The target, ribosome-binding factor A from Cytophagales: MTQSKRQIKFGKQIQKDLSEIFQKDPRHFFGNSLVTVTGVEMSPDLSFAKTYLSVFPIKDAEEVFYRLDDRKSEVRKLLGNKIGKQVRIIPELAFFHDDTEERASHMDRLIDSLDIPPAEENDEDE

The starting design, a 92-residue minibinder: QEESEEAEELRSYFESRLAHFRNAVEYLEEQYEESGDYSEELKENIEILKEQLDRFEKYFEKVAEKNPAYYEFVRVIKIFKAAVDRLEESIQ

Structure prediction before any mutation:
Amino acid sequence: MTQSKRQIKFGKQIQKDLSEIFQKDPRHFFGNSLVTVTGVEMSPDLSFAKTYLSVFPIKDAEEVFYRLDDRKSEVRKLLGNKIGKQVRIIPELAFFHDDTEERASHMDRLIDSLDIPPAEENDEDE
Amino acid sequence: QEESEEAEELRSYFESRLAHFRNAVEYLEEQYEESGDYSEELKENIEILKEQLDRFEKYFEKVAEKNPAYYEFVRVIKIFKAAVDRLEESIQ
């Protein structure tokens, strides 16, 4: 199912805002782990943000997600403080691990099926 | 066109993954500096990152075959792989 341009644009904004929030106090949110927001997928009505995270070392992922679940309301409040004047709805957040086998299988299928437009015409012959 | 939006989304995702890998390489380099040439945890983390880099290198190559503009991602990830290889050599 294809996201609309509005979902994509808002998702990119949410990704940037969450990354900035986390960078201000990464130990609080992640402990000693390296965590990256790799993508945000918005619901069609922009009320829900599926937030994908990569965790390194990967063995620490369960602890990171436990910490984030404990702090989900805090993160949403910080997001609301950052964007509240710009949007009508502060999305609910859910955090998903990007490095699972299910995500890898999804990426394989996406790349195999995706019709990426060819590069601009090459003119080596002309 | 709709295809360029999907490609833009994929490119943004790939950029985020490369940023993660850059930071992970730096994490390993710091771990090595703190522990020297010993650490079973460091060896395990190197192996994990190598597997992830190999997987994404294959993704980047597949996309680059469809659109040569994406060969930049292949070039950058090979730099990260070389950095990890050097680190692995240092602890052997």

The binder's first two helices cover the target's strands, from L34 to T38 and S54 to F56. They also meet the target's acidic D98 and D99, a helix bearing M107 and I111, and the tail beyond it. All structures and effects here come from computation, with no experiment behind them. Each variant is built on the best design so far, called the template. Residues belong to the binder unless marked as the target's.

## Variant 1

Problem: N23 touches target L34, Q52 grazes the site, and loop residue N67 meets target I116 and hydrogen-bonds to the target's P117 backbone. What do N23I, Q52N and N67V do?

Solution: Computed binding goes down sharply. I23 and V67 retain their packing, but valine's side chain cannot make the hydrogen bond. These small contact changes do not clearly explain so large a drop.

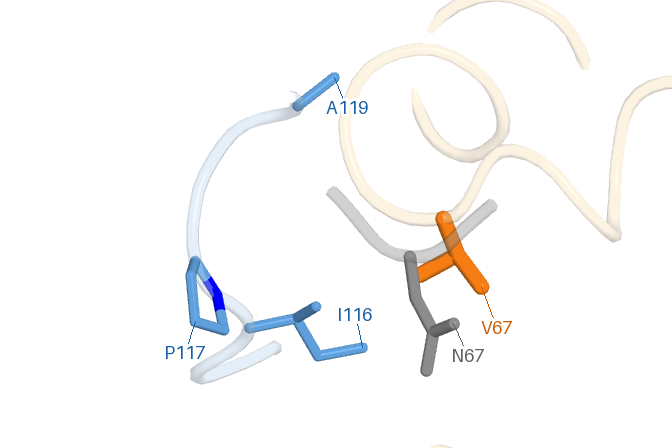
N67V near target I116 and P117, with the old side chain gray, the new one orange and target residues blue. The close-ups each come from a single predicted structure, whose polar contacts are dashed; the description keeps to bonds found in a majority of the models.

## Variant 2

Problem: In helix 1, R17 forms salt bridges with target D98 and D99, while H20 hydrogen-bonds to target T36. How do R17F and H20F fare alongside the loop substitution N67S?

Solution: Predicted affinity is far lower. Both phenylalanines lie against the strands without those polar bonds, and S67 loses steady contact. Hydrophobic packing seems a poor replacement on this polar patch.

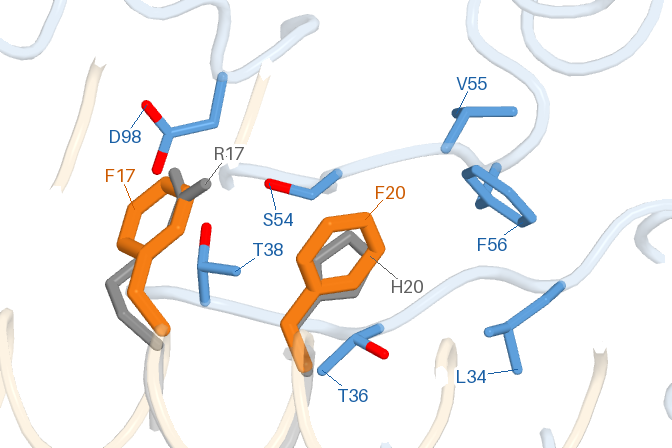
H20F and R17F beside target T36, S54 and D98.

## Variant 3

Problem: E6 rests on target L114, V63 on target I111 and I116, and N67 on the target's tail. What follows from E6A, V63A and N67S?

Solution: Computed binding is about unchanged, and the template stays. The smaller side chains give up most of their contacts, while E9 and L10 reach target L110. The lost contacts may be dispensable, or the new ones may compensate.

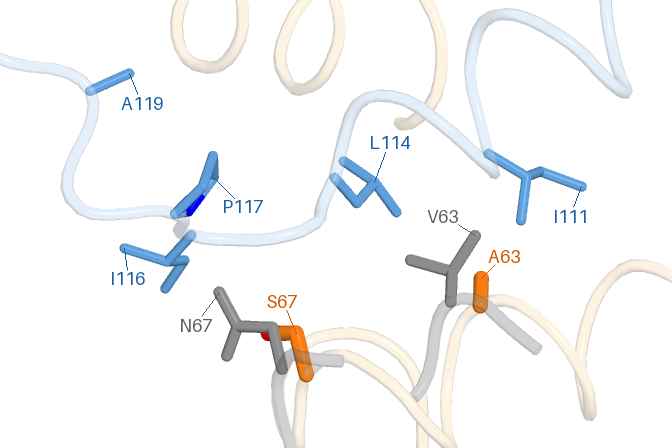
N67S and V63A near target I111, I116 and P117.

## Variant 4

Problem: Along helix 2, E41 pairs with target K59, I48 touches target I58, and R55 pairs with target E101. What is the effect of E41Q, I48Y and R55S?

Solution: Computed binding goes down. Y48 adds contact with target F56, but Q41 and S55 have no stable partner. Losing two salt bridges plausibly outweighs the extra aromatic packing.

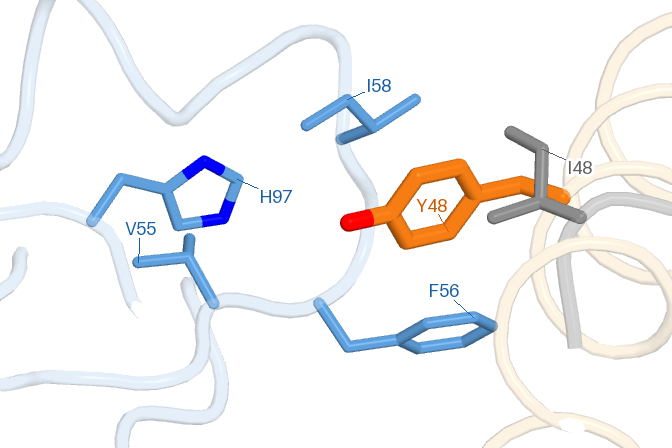
I48Y beside target F56 and I58.

## Variant 5

Problem: E3 brushes target D115, R17 bridges target D98 and D99, and K62 meets target I111 and D112. What happens with E3L, R17I and K62R?

Solution: Predicted affinity is much lower, and the binder cannot be placed reliably. Isoleucine cannot form salt bridges, which makes R17I a suspect, but there are no trustworthy contacts to confirm this.

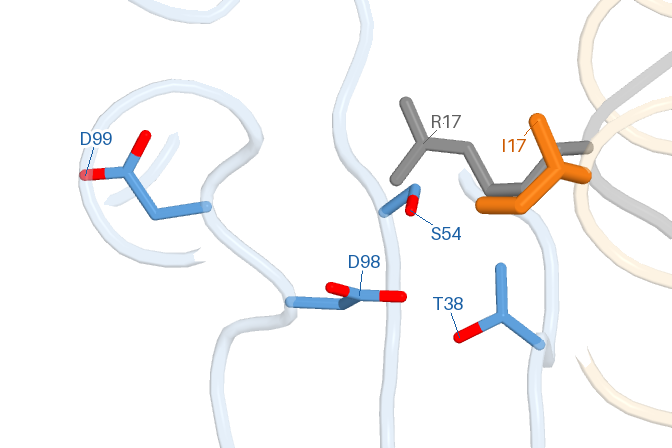
R17I with target T38, S54, D98 and D99.

## Variant 6

Problem: S16 hydrogen-bonds to target Q15, R17 bonds to target S54 and the acidic pair, and N45 lies against target F56 and P57. How do S16D, R17K and N45F perform?

Solution: Computed binding falls steeply, leaving no dependable model of the complex. Lysine keeps the charge but may not reproduce arginine's branched bonding. The new acid or the bulky ring could also be responsible.

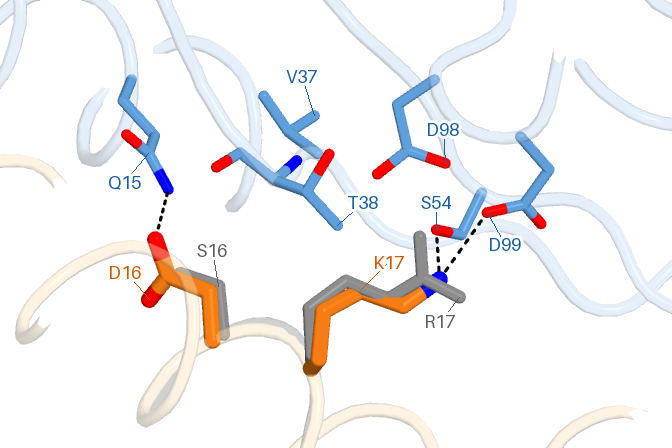
R17K and S16D with target Q15, S54, D98 and D99.

## Variant 7

Problem: S16 contacts target Q15 and T38, N23 touches target L34, and K62 pairs with target D112. What comes of S16T, N23G and K62R?

Solution: Computed binding goes up, and this variant becomes the template. R62 keeps the bridge and adds both a salt bridge and a backbone hydrogen bond to target D108. T16 retains only target T38, and G23 hardly reaches target L34. Arginine's extra bonds are a likely benefit, though no substitution is tested alone.

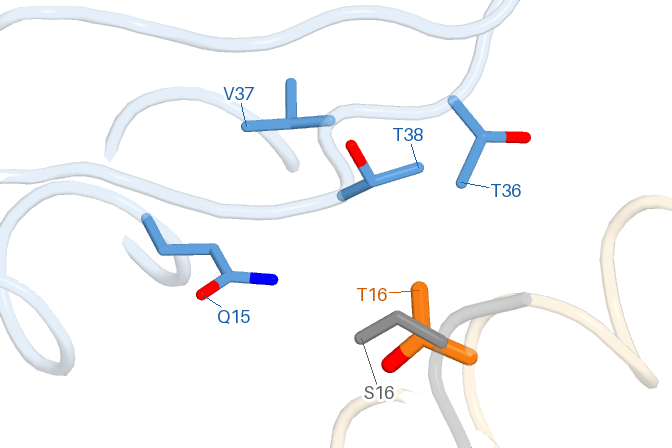
S16T beside target Q15 and T38.

## Variant 8

Problem: L10 sits against target M107 and L114, T16 against target T38, and P68 against target A119. What do L10W, T16L and P68N change?

Solution: Predicted affinity is lower. W10 adds target L110, but L16 and N68 make only glancing contact. Leucine may fit the strand less well than the compact serine or threonine, and the extra tryptophan packing appears not to compensate.

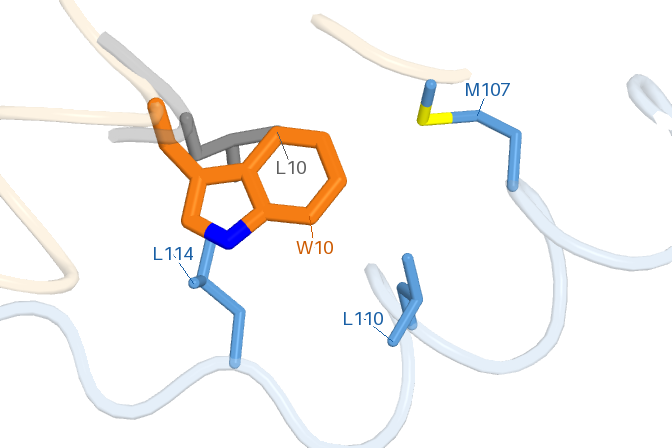
L10W among target M107, L110 and L114.

## Variant 9

Problem: R17 holds the target's acidic pair, Y59 lies on target M107 and I111, and N67 touches target I116. Where do R17I, Y59F and N67S lead?

Solution: The result is a large fall in computed binding. I17 keeps only target T38, F59 packs as tyrosine does, and S67 disengages. Since variant 3 tolerates N67S, the loss of arginine's polar network is the likeliest cause.

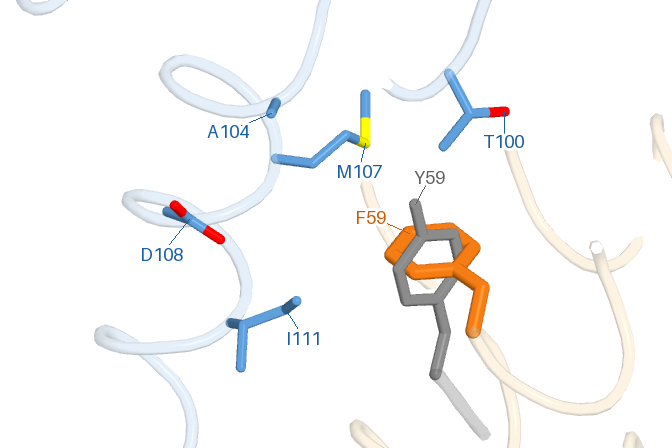
Y59F near target A104, M107 and I111.

## Variant 10

Problem: At the end of helix 2, K66 hydrogen-bonds to the target's I111 backbone and touches target I116. E65 and Y71 have no lasting target contact. How do E65L, K66S and Y71T fare?

Solution: Predicted affinity is far lower. S66 only skims target D115, and R17 loses its bridge to target D99. Serine is probably too short to reach the backbone, though the other substitutions could disturb the binder's fold.

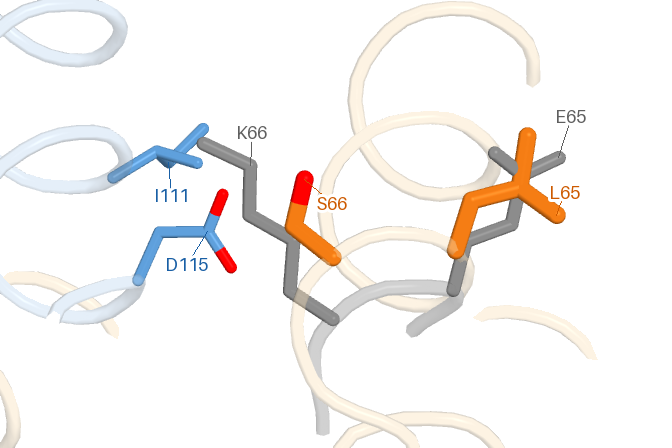
K66S and E65L near target I111 and D115, with the old binder laid onto the new pose.

## Variant 11

Problem: E6 touches target L114, K66 bonds to the target's I111 backbone, and N67 meets target I116. What results from E6D, K66I and N67I?

Solution: Computed binding drops heavily. D6 gains a hydrogen bond to target S113, but I66 merely rests on target I111, I67 makes little contact, and Y13 loses some packing. Position 66 may need a hydrogen-bond donor as well as reach.

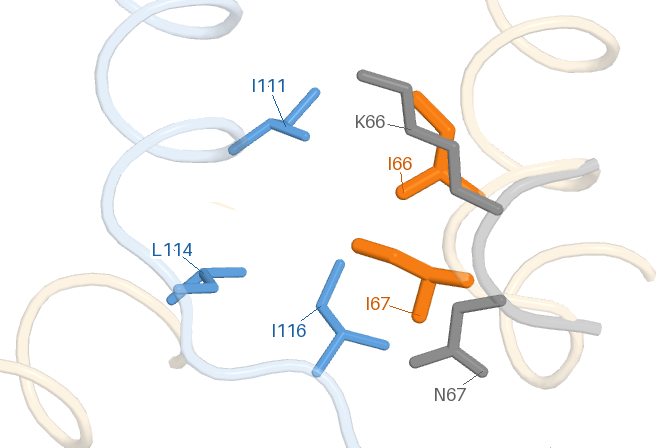
K66I and N67I near target I111, L114 and I116, with the old binder superimposed on the new pose.

## Variant 12

Problem: Q1 and S12 lack steady partners, while K66 contacts target I116 and the target's I111 backbone. What do Q1S, S12D and K66R do?

Solution: Predicted affinity is higher, and all three substitutions enter the template. D12 forms a salt bridge with target K12, while R66 keeps the backbone bond and packs against target I111. S1 stays free, so the gain probably comes from D12, R66 or both.

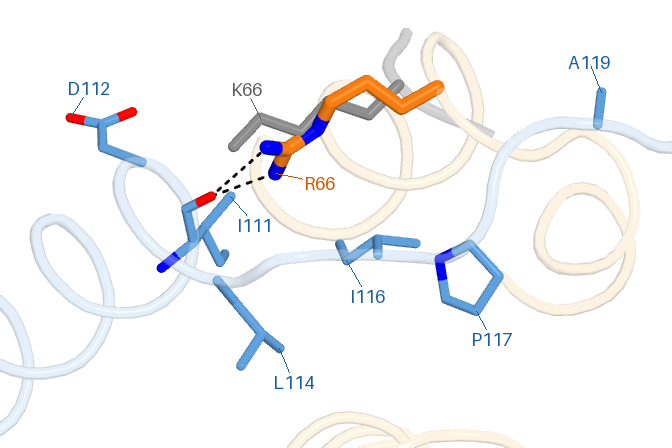
K66R beside target I111, D112 and I116.

## Variant 13

Problem: E9 touches target I8 and K12, A24 touches target F56, and R66 bonds to target I111. What is the effect of E9I, A24P and R66A?

Solution: Computed binding goes down a long way. I9 retains only target I8, and A66 loses the backbone bond. P24 adds target L34, but neighboring H20 and Y27 lose contacts. Both the missing bond and proline's tendency to distort helices could contribute.

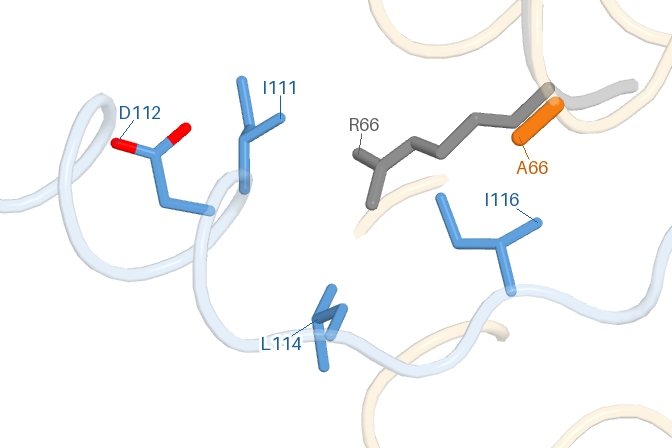
R66A near target I111, D112 and L114.

## Variant 14

Problem: E6 meets target L114, the binder's own F56 has no regular target partner, and Y59 hydrogen-bonds to the target's A104 backbone. What follows from E6A, F56K and Y59F?

Solution: Predicted affinity is much lower, despite a new bridge from K56 to target D99. A6 makes little contact, and F59 keeps its packing but lacks the bonding hydroxyl. That group may matter, or lysine may unsettle the binder's own packing.

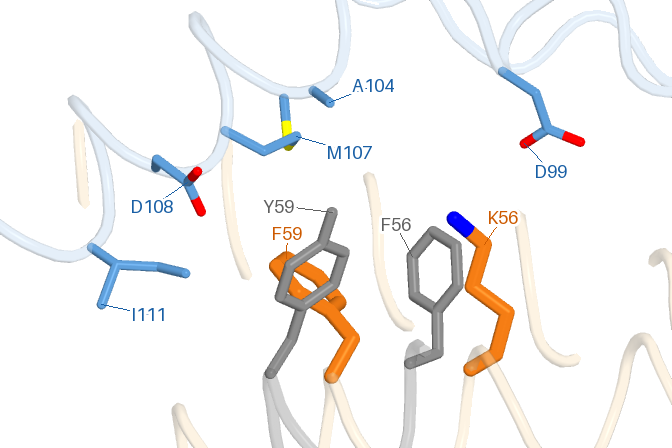
Y59F and F56K with target D99, A104, M107 and I111.

## Variant 15

Problem: E5 lies against target K5, A24 against target F56, and I48 against target I58. How do E5Q, A24L and I48V perform?

Solution: Computed binding declines sharply. Q5 shifts to target I8, L24 adds target L34, and V48 adds target F56. However, T16 and H20 lose packing on the strands, suggesting that a larger residue at 24 pushes its neighbors out of place.

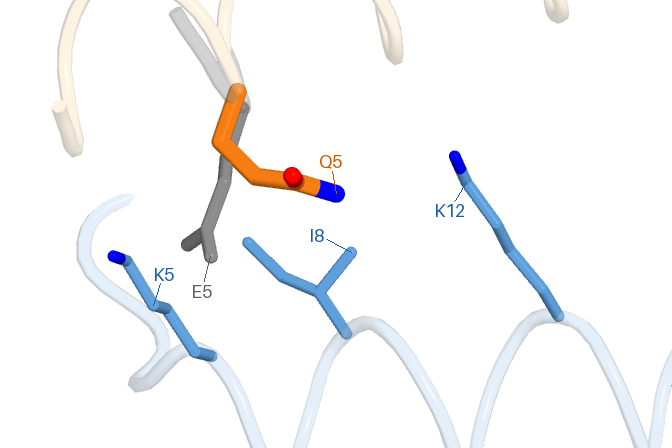
E5Q beside target K5, I8 and K12.

## Variant 16

Problem: E33, E65 and E72, one in each helix, make no sustained contact with the target. What happens with E33R, E65A and E72K?

Solution: Predicted affinity holds roughly level, so the template is kept. The replacements also stay clear of the target. Charge seems to matter little at these positions, where it has no partner across the interface.

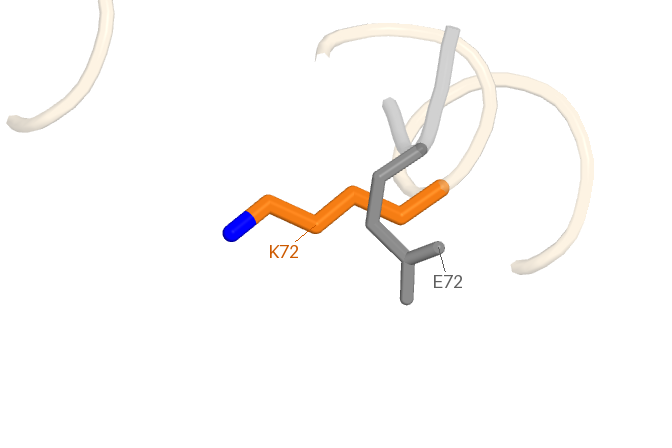
E72K, with no target residue close enough to be drawn.

## Variant 17

Problem: A24 touches target F56, E41 pairs with target K59, and P68 now has no steady contact. What comes of A24L, E41M and P68V?

Solution: Computed binding is far weaker, and no reliable arrangement emerges. Crowding at 24 would agree with variant 15, and methionine cannot keep the salt bridge, but neither explanation can be checked against contacts.

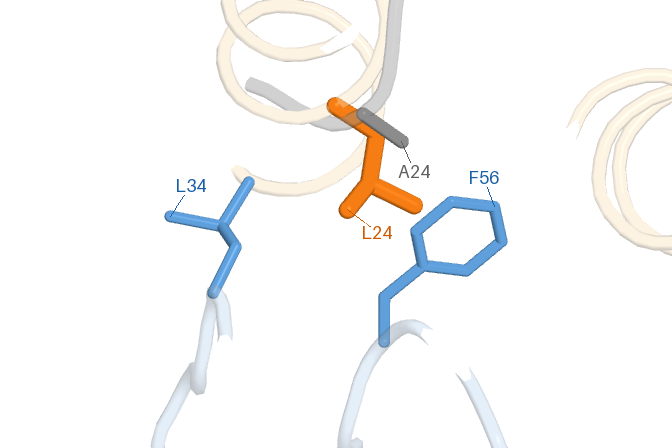
A24L with target L34 and F56.

## Variant 18

Problem: A7 grazes target L114 and P117, R66 bonds to the target's I111 backbone, and P68 is unengaged. What do A7G, R66H and P68E change?

Solution: Predicted affinity is lower. H66 touches target I116 but loses the backbone bond, while G7 and E68 offer little contact. Histidine is probably too short, and glycine may also loosen helix 1.

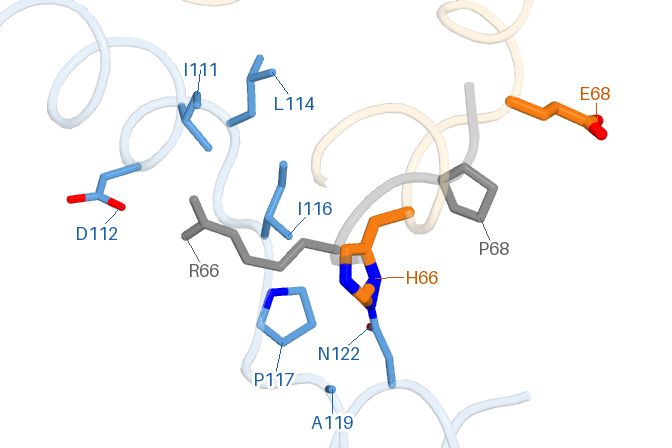
R66H and P68E near target I111, I116 and A119.

## What the target wants

The best design is variant 12, carrying Q1S, S12D, S16T, N23G, K62R and K66R: SEESEEAEELRDYFETRLAHFRGAVEYLEEQYEESGDYSEELKENIEILKEQLDRFEKYFERVAERNPAYYEFVRVIKIFKAAVDRLEESIQ

Its interface is modelled with confidence, and its predicted affinity is higher than the starting design's.

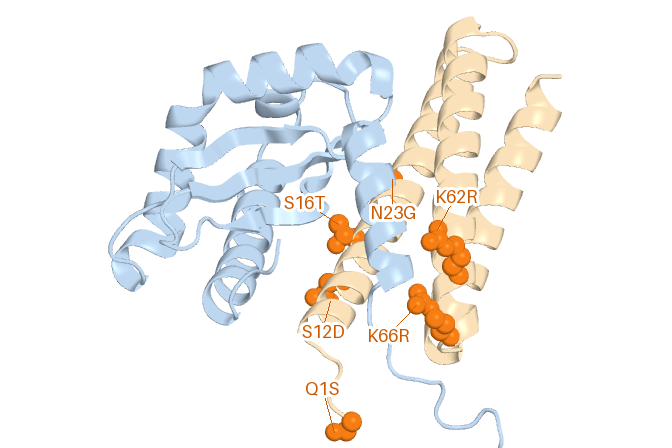
The final complex, with the target pale blue, the binder pale orange and side chains that differ from the start as orange spheres.

Because substitutions come in groups, preferences at single positions remain inferences. On helix 1, the predictions favor polar side chains facing the target's strands and acidic loop: R17 for target S54, D98 and D99, H20 for target T36, and Y13 for target D98. They also favor a compact residue at 16, alanine at 24, and an acid at 12 opposite target K12. Y27, L28 and L49, never varied, supply hydrophobic packing around target F56.

On helix 2, the predictions favor tyrosine at 59 and long, positive hydrogen-bond donors at 62 and 66, where arginines reach target D108, D112 and the I111 backbone. The salt bridges from E41 and R55 appear worth keeping.

Variants that replace R17, put leucine or proline at 24, or remove the long donor at 66 all have lower predicted affinity. Throughout, the predictions favor preserving well-placed polar bonds over trading them for hydrophobic bulk.